Scientist: The target is a C40 family peptidase from the Terrabacteria group: MSVATAYLGTPYVWGGAAPGGFDCSGLVQYVYAQLGIRLPRVDTAQRAAGVEVSALDARPGDLVWKPGHIGIYIGGGRMIHAPKPGDVVKIASVDAVGMTTFVRVG

The starting antibody Fv, with heavy (HC) and light (LC) chains each numbered sequentially, is: VH: EVQLVESGGGLVQPGGSLRLSCAASGFDFDFYGMHWVRQAPGKGLEWVASIVPISGFISYADSVKGRFTISADTSKNTAYLQMNSLRAEDTAVYYCAREDLEEEDWDTYGGYLDYWGQGTLVTVSS VL: DIQMTQSPSSLSASVGDRVTITCRASQSIYDNLAWYQQKPGKAPKLLIYSATILQSGVPSRFSGSRSGTDFTLTISSLQPEDFATYYCQQRDSSVIYTFGQGTKVEIK

Predicted structure:
Amino acid sequence: MSVATAYLGTPYVWGGAAPGGFDCSGLVQYVYAQLGIRLPRVDTAQRAAGVEVSALDARPGDLVWKPGHIGIYIGGGRMIHAPKPGDVVKIASVDAVGMTTFVRVG
Amino acid sequence: EVQLVESGGGLVQPGGSLRLSCAASGFDFDFYGMHWVRQAPGKGLEWVASIVPISGFISYADSVKGRFTISADTSKNTAYLQMNSLRAEDTAVYYCAREDLEEEDWDTYGGYLDYWGQGTLVTVSS
Amino acid sequence: DIQMTQSPSSLSASVGDRVTITCRASQSIYDNLAWYQQKPGKAPKLLIYSATILQSGVPSRFSGSRSGTDFTLTISSLQPEDFATYYCQQRDSSVIYTFGQGTKVEIK
């Protein structure tokens, strides 16, 4: 979780997976690589790489997903994500973005 | 209550140095971007620099690159602007401002400065 | 760098008038556009963010709109406290921030 906050403010870049620019799944992949965990590049594969957990059981570090988007849960109903073109890595409400699924990896 | 209080302005000779401080309170300093924006007498606003304290992400305007350094001390909730090699055109009121890095809605874009300090005057003159 | 062209540079208006101020970006900036009000001797105050969203506590006579790279601030019925200088401001994809040159709204 604290590893993800190191990238707040980084520009969104379509296809980006390294510091300097991330898309949604590139940020997730890069953050988990810093923890020694290899994840696939695409959000649907990242969702499938772990076990679904309920919102009540979600913990900081779990992935949070909806079709076409993924982020890293930080607790309190909040996530860190690389949202969209023209934006930066930022904090968002899981509910306000409409995320549907929590996934525990590892 | 959100507060941003700038200090450290004053009179300095060309080629001199000055350090500005922005003391922040009333919000979680770690999850905001902190900005310096200046305004020369009778002129418009000019963005100078920004920092995201928790990540260390920094941007500078071209006009100050290599001369100014922005930094932050999260233990003191304070952002700083170290200004070196000062020139007459750096004469301005320097405002501290914050940028919210939390969105509440998918369609909303950021990059706006929702709270500003009252400014501190820097005069660069022989 | 993205250039912001703000117009007009000044205008004179009477209380009750409808006032329109425009900013044009030289490239797409999505909705990364904010509007600020500044009164003499005071810090700027945020009015509109994300091109169209009214900041909390700002009167509803202020509104923002976008058409492509053209952005508009409208004051539907000018009040005495609205005589001020207005600035637009953008953030680009390289995380560089730029203000327009300002529009001074004066009483006539």

Colleague: Every structure and binding outcome here is computed rather than measured.

Scientist: The first trial pairs HC F57R with HC E103D. HC Phe57 lies against target Gly9, Thr10 and Pro11, while HC Glu103 meets target Lys90, Ile91 and Ala92. How's binding affected?

Colleague: Negatively, in the prediction. The arginine hydrogen-bonds to target Gly9 but leaves Thr10, and the aspartate loses Ala92. Either mutation could be responsible.

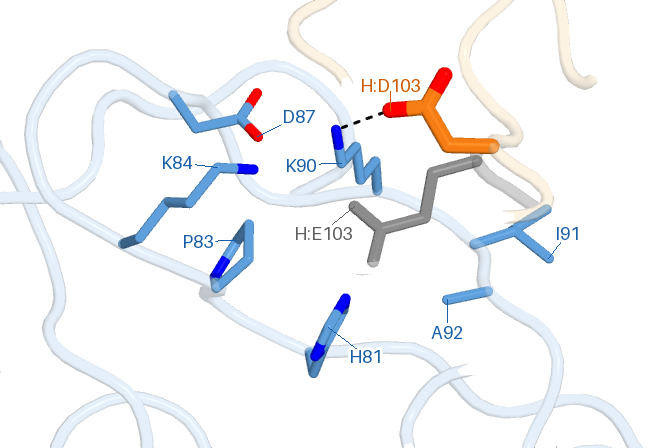
HC E103D near target Lys90, Ile91 and Ala92, with the old side chain gray, the new one orange and target residues blue. Each close-up shows one of several predicted models, with close polar atoms joined by dashes; a bond that most other predictions lack is treated as absent in the text.

Scientist: HC Ser55 touches target Ala6, Tyr7 and Leu8, and hydrogen-bonds to Leu8's backbone. Would HC S55W help or hurt?

Colleague: It's predicted to hurt badly, and no reliable pose emerges. Tryptophan lacks the hydroxyl and is probably too bulky here.

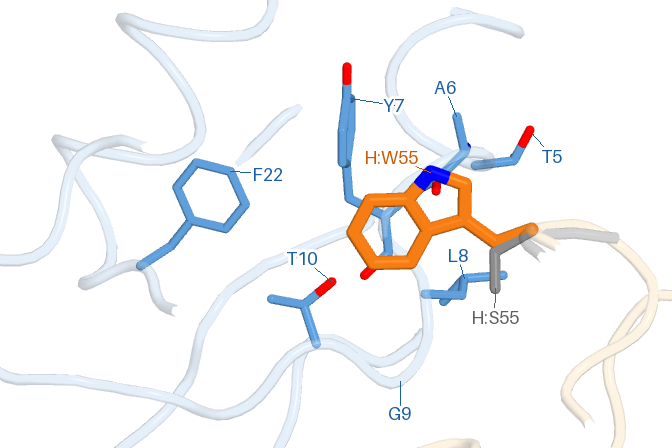
HC S55W, overlaid on the earlier pose, near target Ala6, Tyr7 and Leu8.

Scientist: HC S55R replaces that serine too, alongside HC E102L, where the glutamate salt-bridges target Arg78 and touches Ile91. Does this variant bind more tightly?

Colleague: No, predicted binding is far weaker, and its placement is uncertain. Losing the serine's fit or the salt bridge could each contribute.

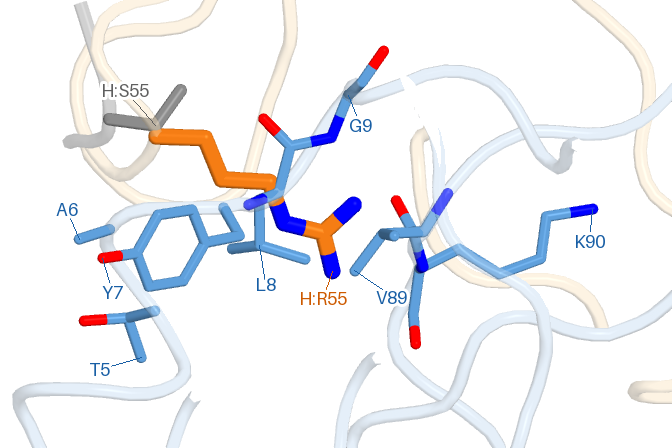
HC S55R, overlaid on the earlier pose, near target Ala6, Tyr7 and Leu8.

Scientist: What does HC F57Y do, at the ring covering target Gly9 through Pro11?

Colleague: Very little to predicted binding, so the baseline stays. Tyrosine covers the same residues, suggesting that the ring does the work and the hydroxyl adds little.

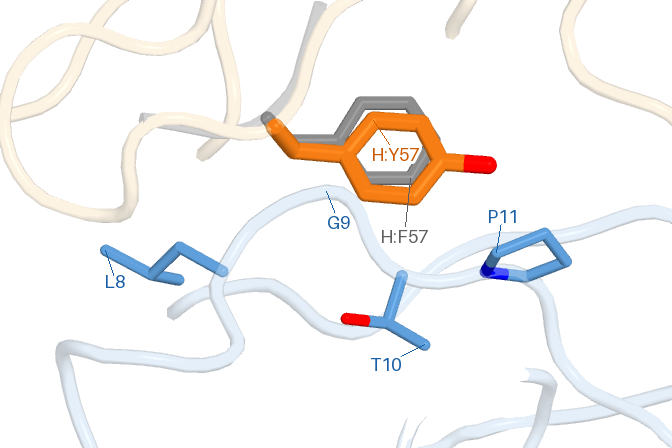
HC F57Y beside target Gly9, Thr10 and Pro11.

Scientist: LC Val95 also rests against target Pro11. Would LC V95G help or hurt?

Colleague: Hurt, as modelled. Glycine makes no lasting contact, and LC Arg91 loses target Val88. The valine probably supplies useful nonpolar cover for the proline.

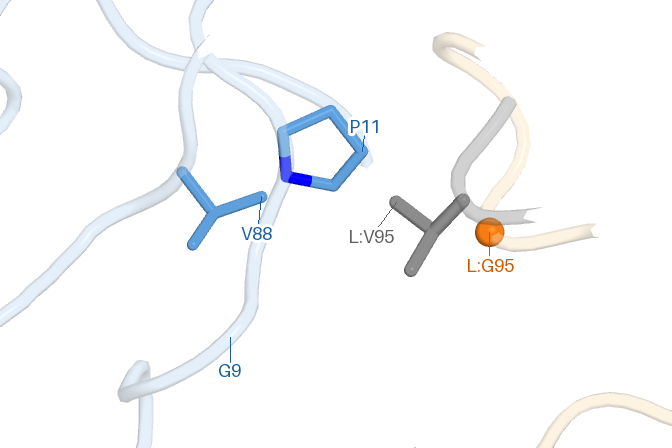
LC V95G near target Pro11 and Val88.

Scientist: Does HC S55V, at the serine bonded to target Leu8, tighten binding?

Colleague: No, computed binding is much weaker, with no dependable pose. Even modest, branched valine fares badly, which suggests this spot needs serine's small size, its hydroxyl or both.

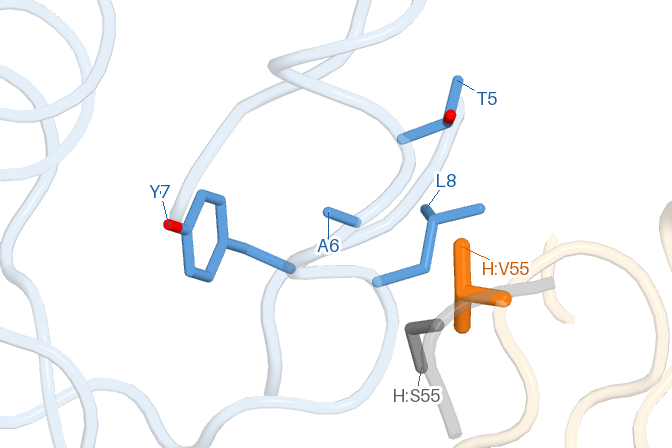
HC S55V near target Ala6, Tyr7 and Leu8.

Scientist: HC Thr108 hydrogen-bonds through its backbone to target Lys84. How's binding affected by HC T108D?

Colleague: Positively, by prediction, and this becomes the baseline. The backbone now bonds to target Lys90, while HC Tyr109 loses a hydrogen bond to target Pro85. A negative charge may suit the two lysines at a distance, though the aspartate forms no salt bridge.

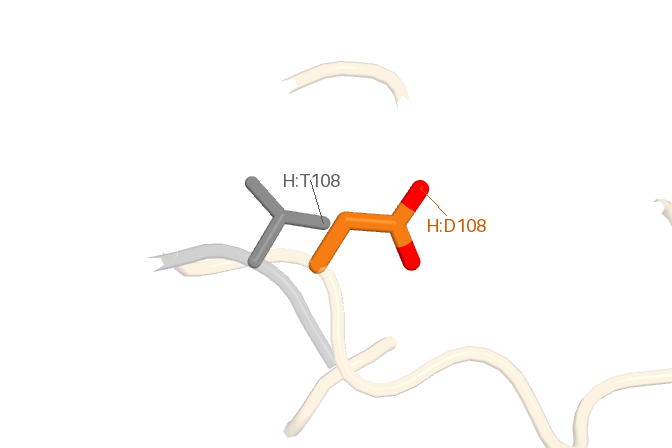
HC T108D, with no target residue close enough to draw.

Scientist: HC Asp105 has no lasting target contact. Would HC D105W help or hurt?

Colleague: It's expected to hurt. Tryptophan finds no partner either, so the contacts don't explain the loss.

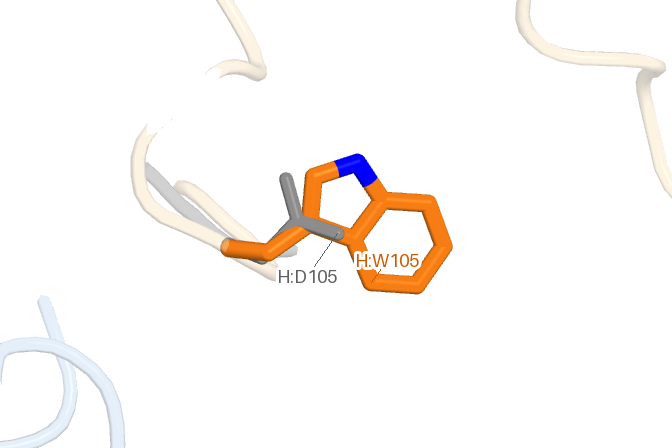
HC D105W, with no target residue within drawing range.

Scientist: HC Val52 sits against target Leu8. Does the HC V52L variant bind more tightly than the baseline?

Colleague: No, it's predicted to bind far more weakly. Leucine still touches Leu8, but LC Arg91 loses its hydrogen bond to target Gly86. The extra bulk may nudge the partners out of alignment.

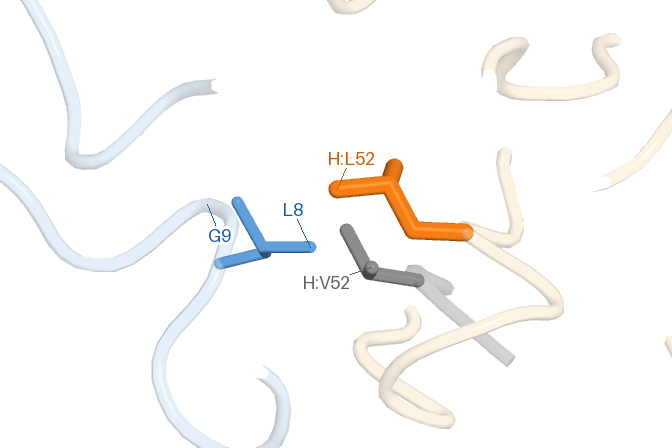
HC V52L beside target Leu8 and Gly9.

Scientist: HC Tyr109 lies along target Lys84 and Gly86. What effect does HC Y109E have?

Colleague: Modelled binding weakens. Glutamate keeps Lys84 and makes a backbone hydrogen bond to target Lys90, but loses Gly86. Charge apparently can't substitute for the ring's broad surface.

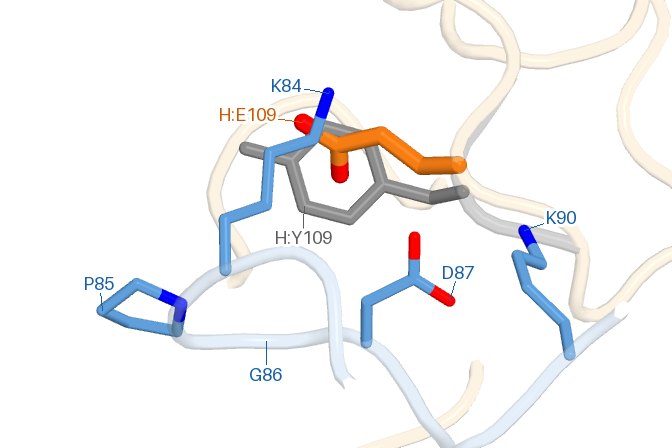
HC Y109E near target Lys84, Gly86 and Lys90.

Scientist: Next, HC E103D comes with LC Y30V. In this baseline the glutamate also hydrogen-bonds to target His81, and the tyrosine covers target Pro85 and Gly86. Help or hurt?

Colleague: Hurt, by a large predicted margin. Aspartate salt-bridges target Lys90 but loses His81 and Ala92, while valine makes no stable contact. Both shorter side chains may fall short of their partners, but this trial can't separate their effects.

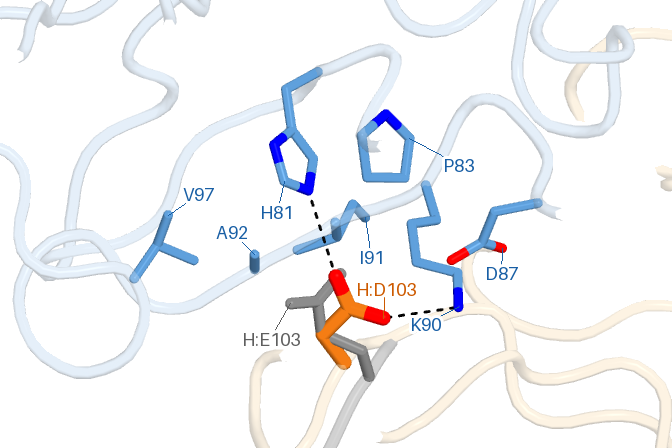
HC E103D near target His81, Lys90 and Ala92.

Scientist: HC Trp106 nestles among target His69, His81, Pro83, Lys84 and Val97. Is binding tighter with HC W106L?

Colleague: No, it's predicted to be weaker. Leucine retains only Val97, although HC Asp108 gains a backbone bond to target Lys84. The pocket seems to need the large, flat indole.

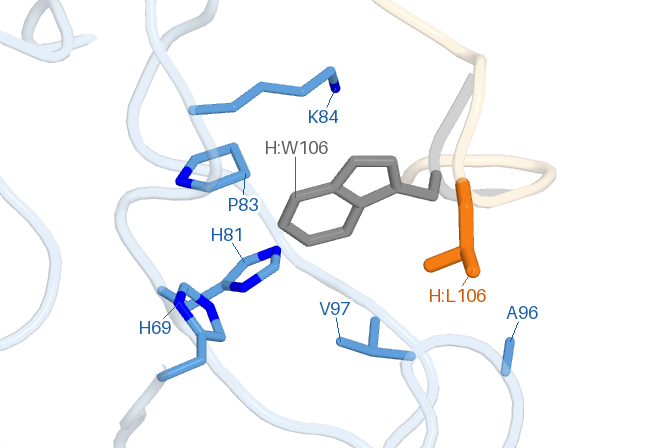
HC W106L among target His69, His81, Pro83 and Val97.

Scientist: HC Gly33 makes no consistent contact. How's binding affected by HC G33R?

Colleague: Positively, as computed, so it joins HC T108D in the baseline. Arginine hydrogen-bonds to the backbone of target Gly9. That new reach apparently outweighs LC Arg91 losing its salt bridge to target Asp87 and its contact with Val88.

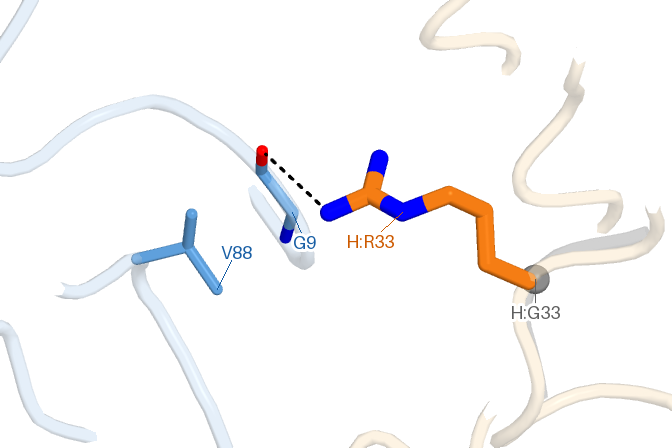
HC G33R near target Gly9 and Val88.

Scientist: Would HC E103D alone help or hurt, where glutamate reaches target His81, Lys90, Ile91 and Ala92?

Colleague: Hurt, the prediction says. Aspartate keeps the backbone bond to Ile91 and salt-bridges Lys90, but again loses His81 and Ala92. With the charge unchanged, glutamate's extra methylene is probably what matters.

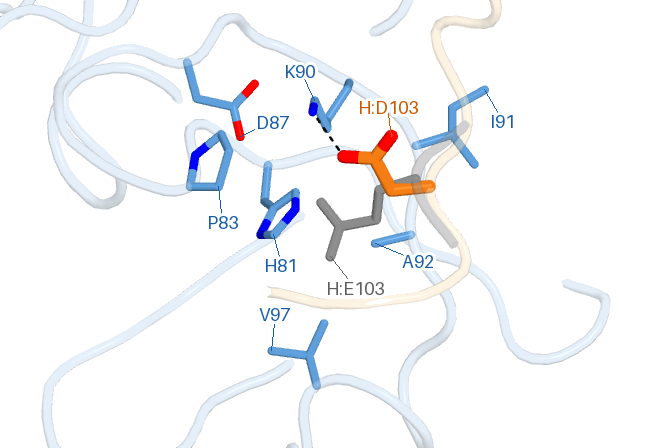
HC E103D beside target His81, Ile91 and Ala92.

Scientist: HC F57S replaces the ring over target Gly9, Thr10 and Pro11. Does it bind more tightly?

Colleague: No, expected binding is weaker. Serine only grazes target Leu8, HC Ser55 loses packing against target Tyr7 and Leu8, and HC Tyr109 loses a backbone bond to target Lys90. Since tyrosine is tolerated, an aromatic ring probably both covers this patch and steadies its own loop.

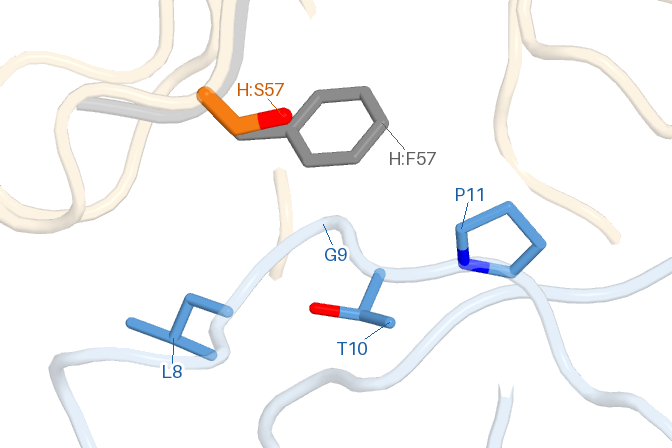
HC F57S near target Leu8, Gly9, Thr10 and Pro11.

Scientist: HC Leu101 pairs backbone to backbone with target Ile91. How does HC L101F affect binding?

Colleague: Very negatively, in the model. Phenylalanine touches target Leu8, Gly9, Val88 and Lys90, but the backbone bond disappears. HC Ser55 also loses target Tyr7, and HC Trp106 loses target His81. The ring likely wedges in at the expense of more valuable interactions.

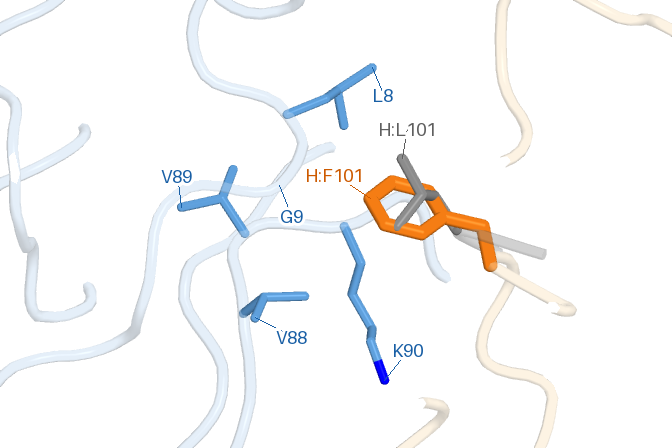
HC L101F among target Leu8, Gly9, Val88 and Lys90.

Scientist: HC F31Y comes with HC D100N. The phenylalanine touches target Leu8 and Ile91, while the aspartate has no regular target partner. Would the pair help or hurt?

Colleague: Help, by prediction, and both enter the baseline. Tyrosine keeps the same contacts and asparagine gains none, so the contacts don't explain the improvement, and neither mutation can be credited alone.

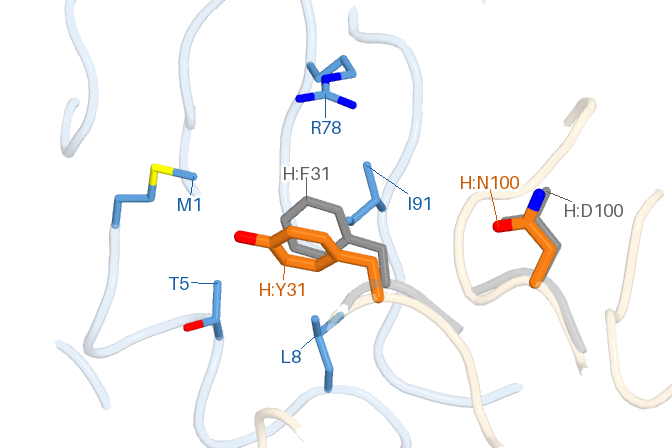
HC F31Y and HC D100N, with target Leu8, Arg78 and Ile91.

Scientist: HC Asp105 still makes no lasting contact. Does HC D105W tighten binding on this baseline?

Colleague: No, predicted binding weakens again. The new tryptophan stays unengaged, and neighbouring HC Trp106 loses target His81, so the mutation may disturb the loop's shape.

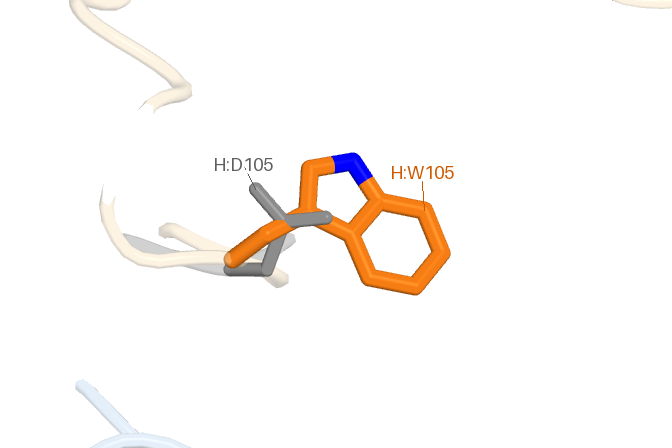
HC D105W, with no target residue near enough to show.

Scientist: Which design is best overall?

Colleague: The one carrying HC F31Y, G33R, D100N and T108D. It's predicted to bind far better than the start, with a confidently modelled interface: VH: EVQLVESGGGLVQPGGSLRLSCAASGFDFDYYRMHWVRQAPGKGLEWVASIVPISGFISYADSVKGRFTISADTSKNTAYLQMNSLRAEDTAVYYCARENLEEEDWDDYGGYLDYWGQGTLVTVSS VL: DIQMTQSPSSLSASVGDRVTITCRASQSIYDNLAWYQQKPGKAPKLLIYSATILQSGVPSRFSGSRSGTDFTLTISSLQPEDFATYYCQQRDSSVIYTFGQGTKVEIK

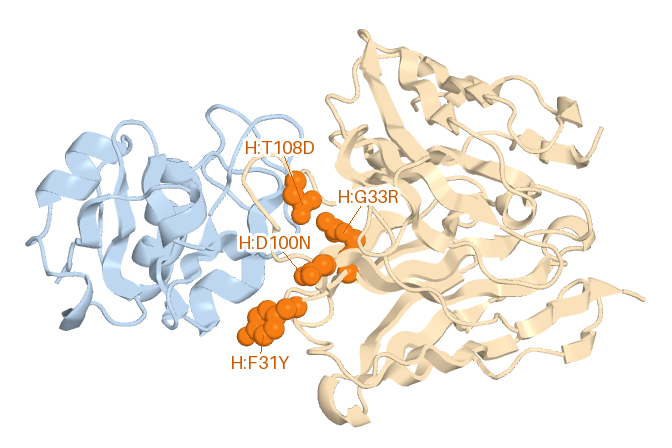
The final complex, with the target pale blue, the binder pale orange and side chains that differ from the start as orange spheres.

Scientist: So what does this target want from a binder?

Colleague: Along target Ala6 to Pro11, the predictions favor a close fit: serine at HC 55, valine at HC 52 and LC 95, an aromatic ring at HC 57, and arginine at HC 33 reaching the target backbone.

Around target His81 to Ala92, they favor HC Leu101 and HC Glu103 pairing with target Ile91's backbone, glutamate's full reach, and large rings at HC 106 and 109. Aspartate is preferred at HC 105 and 108, while HC Tyr31 and HC Asn100 are supported only as a pair.

They argue against adding bulk at HC 52, 55 or 101, and against trimming side chains that already cover the target. Extra contacts seem a poor trade for an existing backbone hydrogen bond.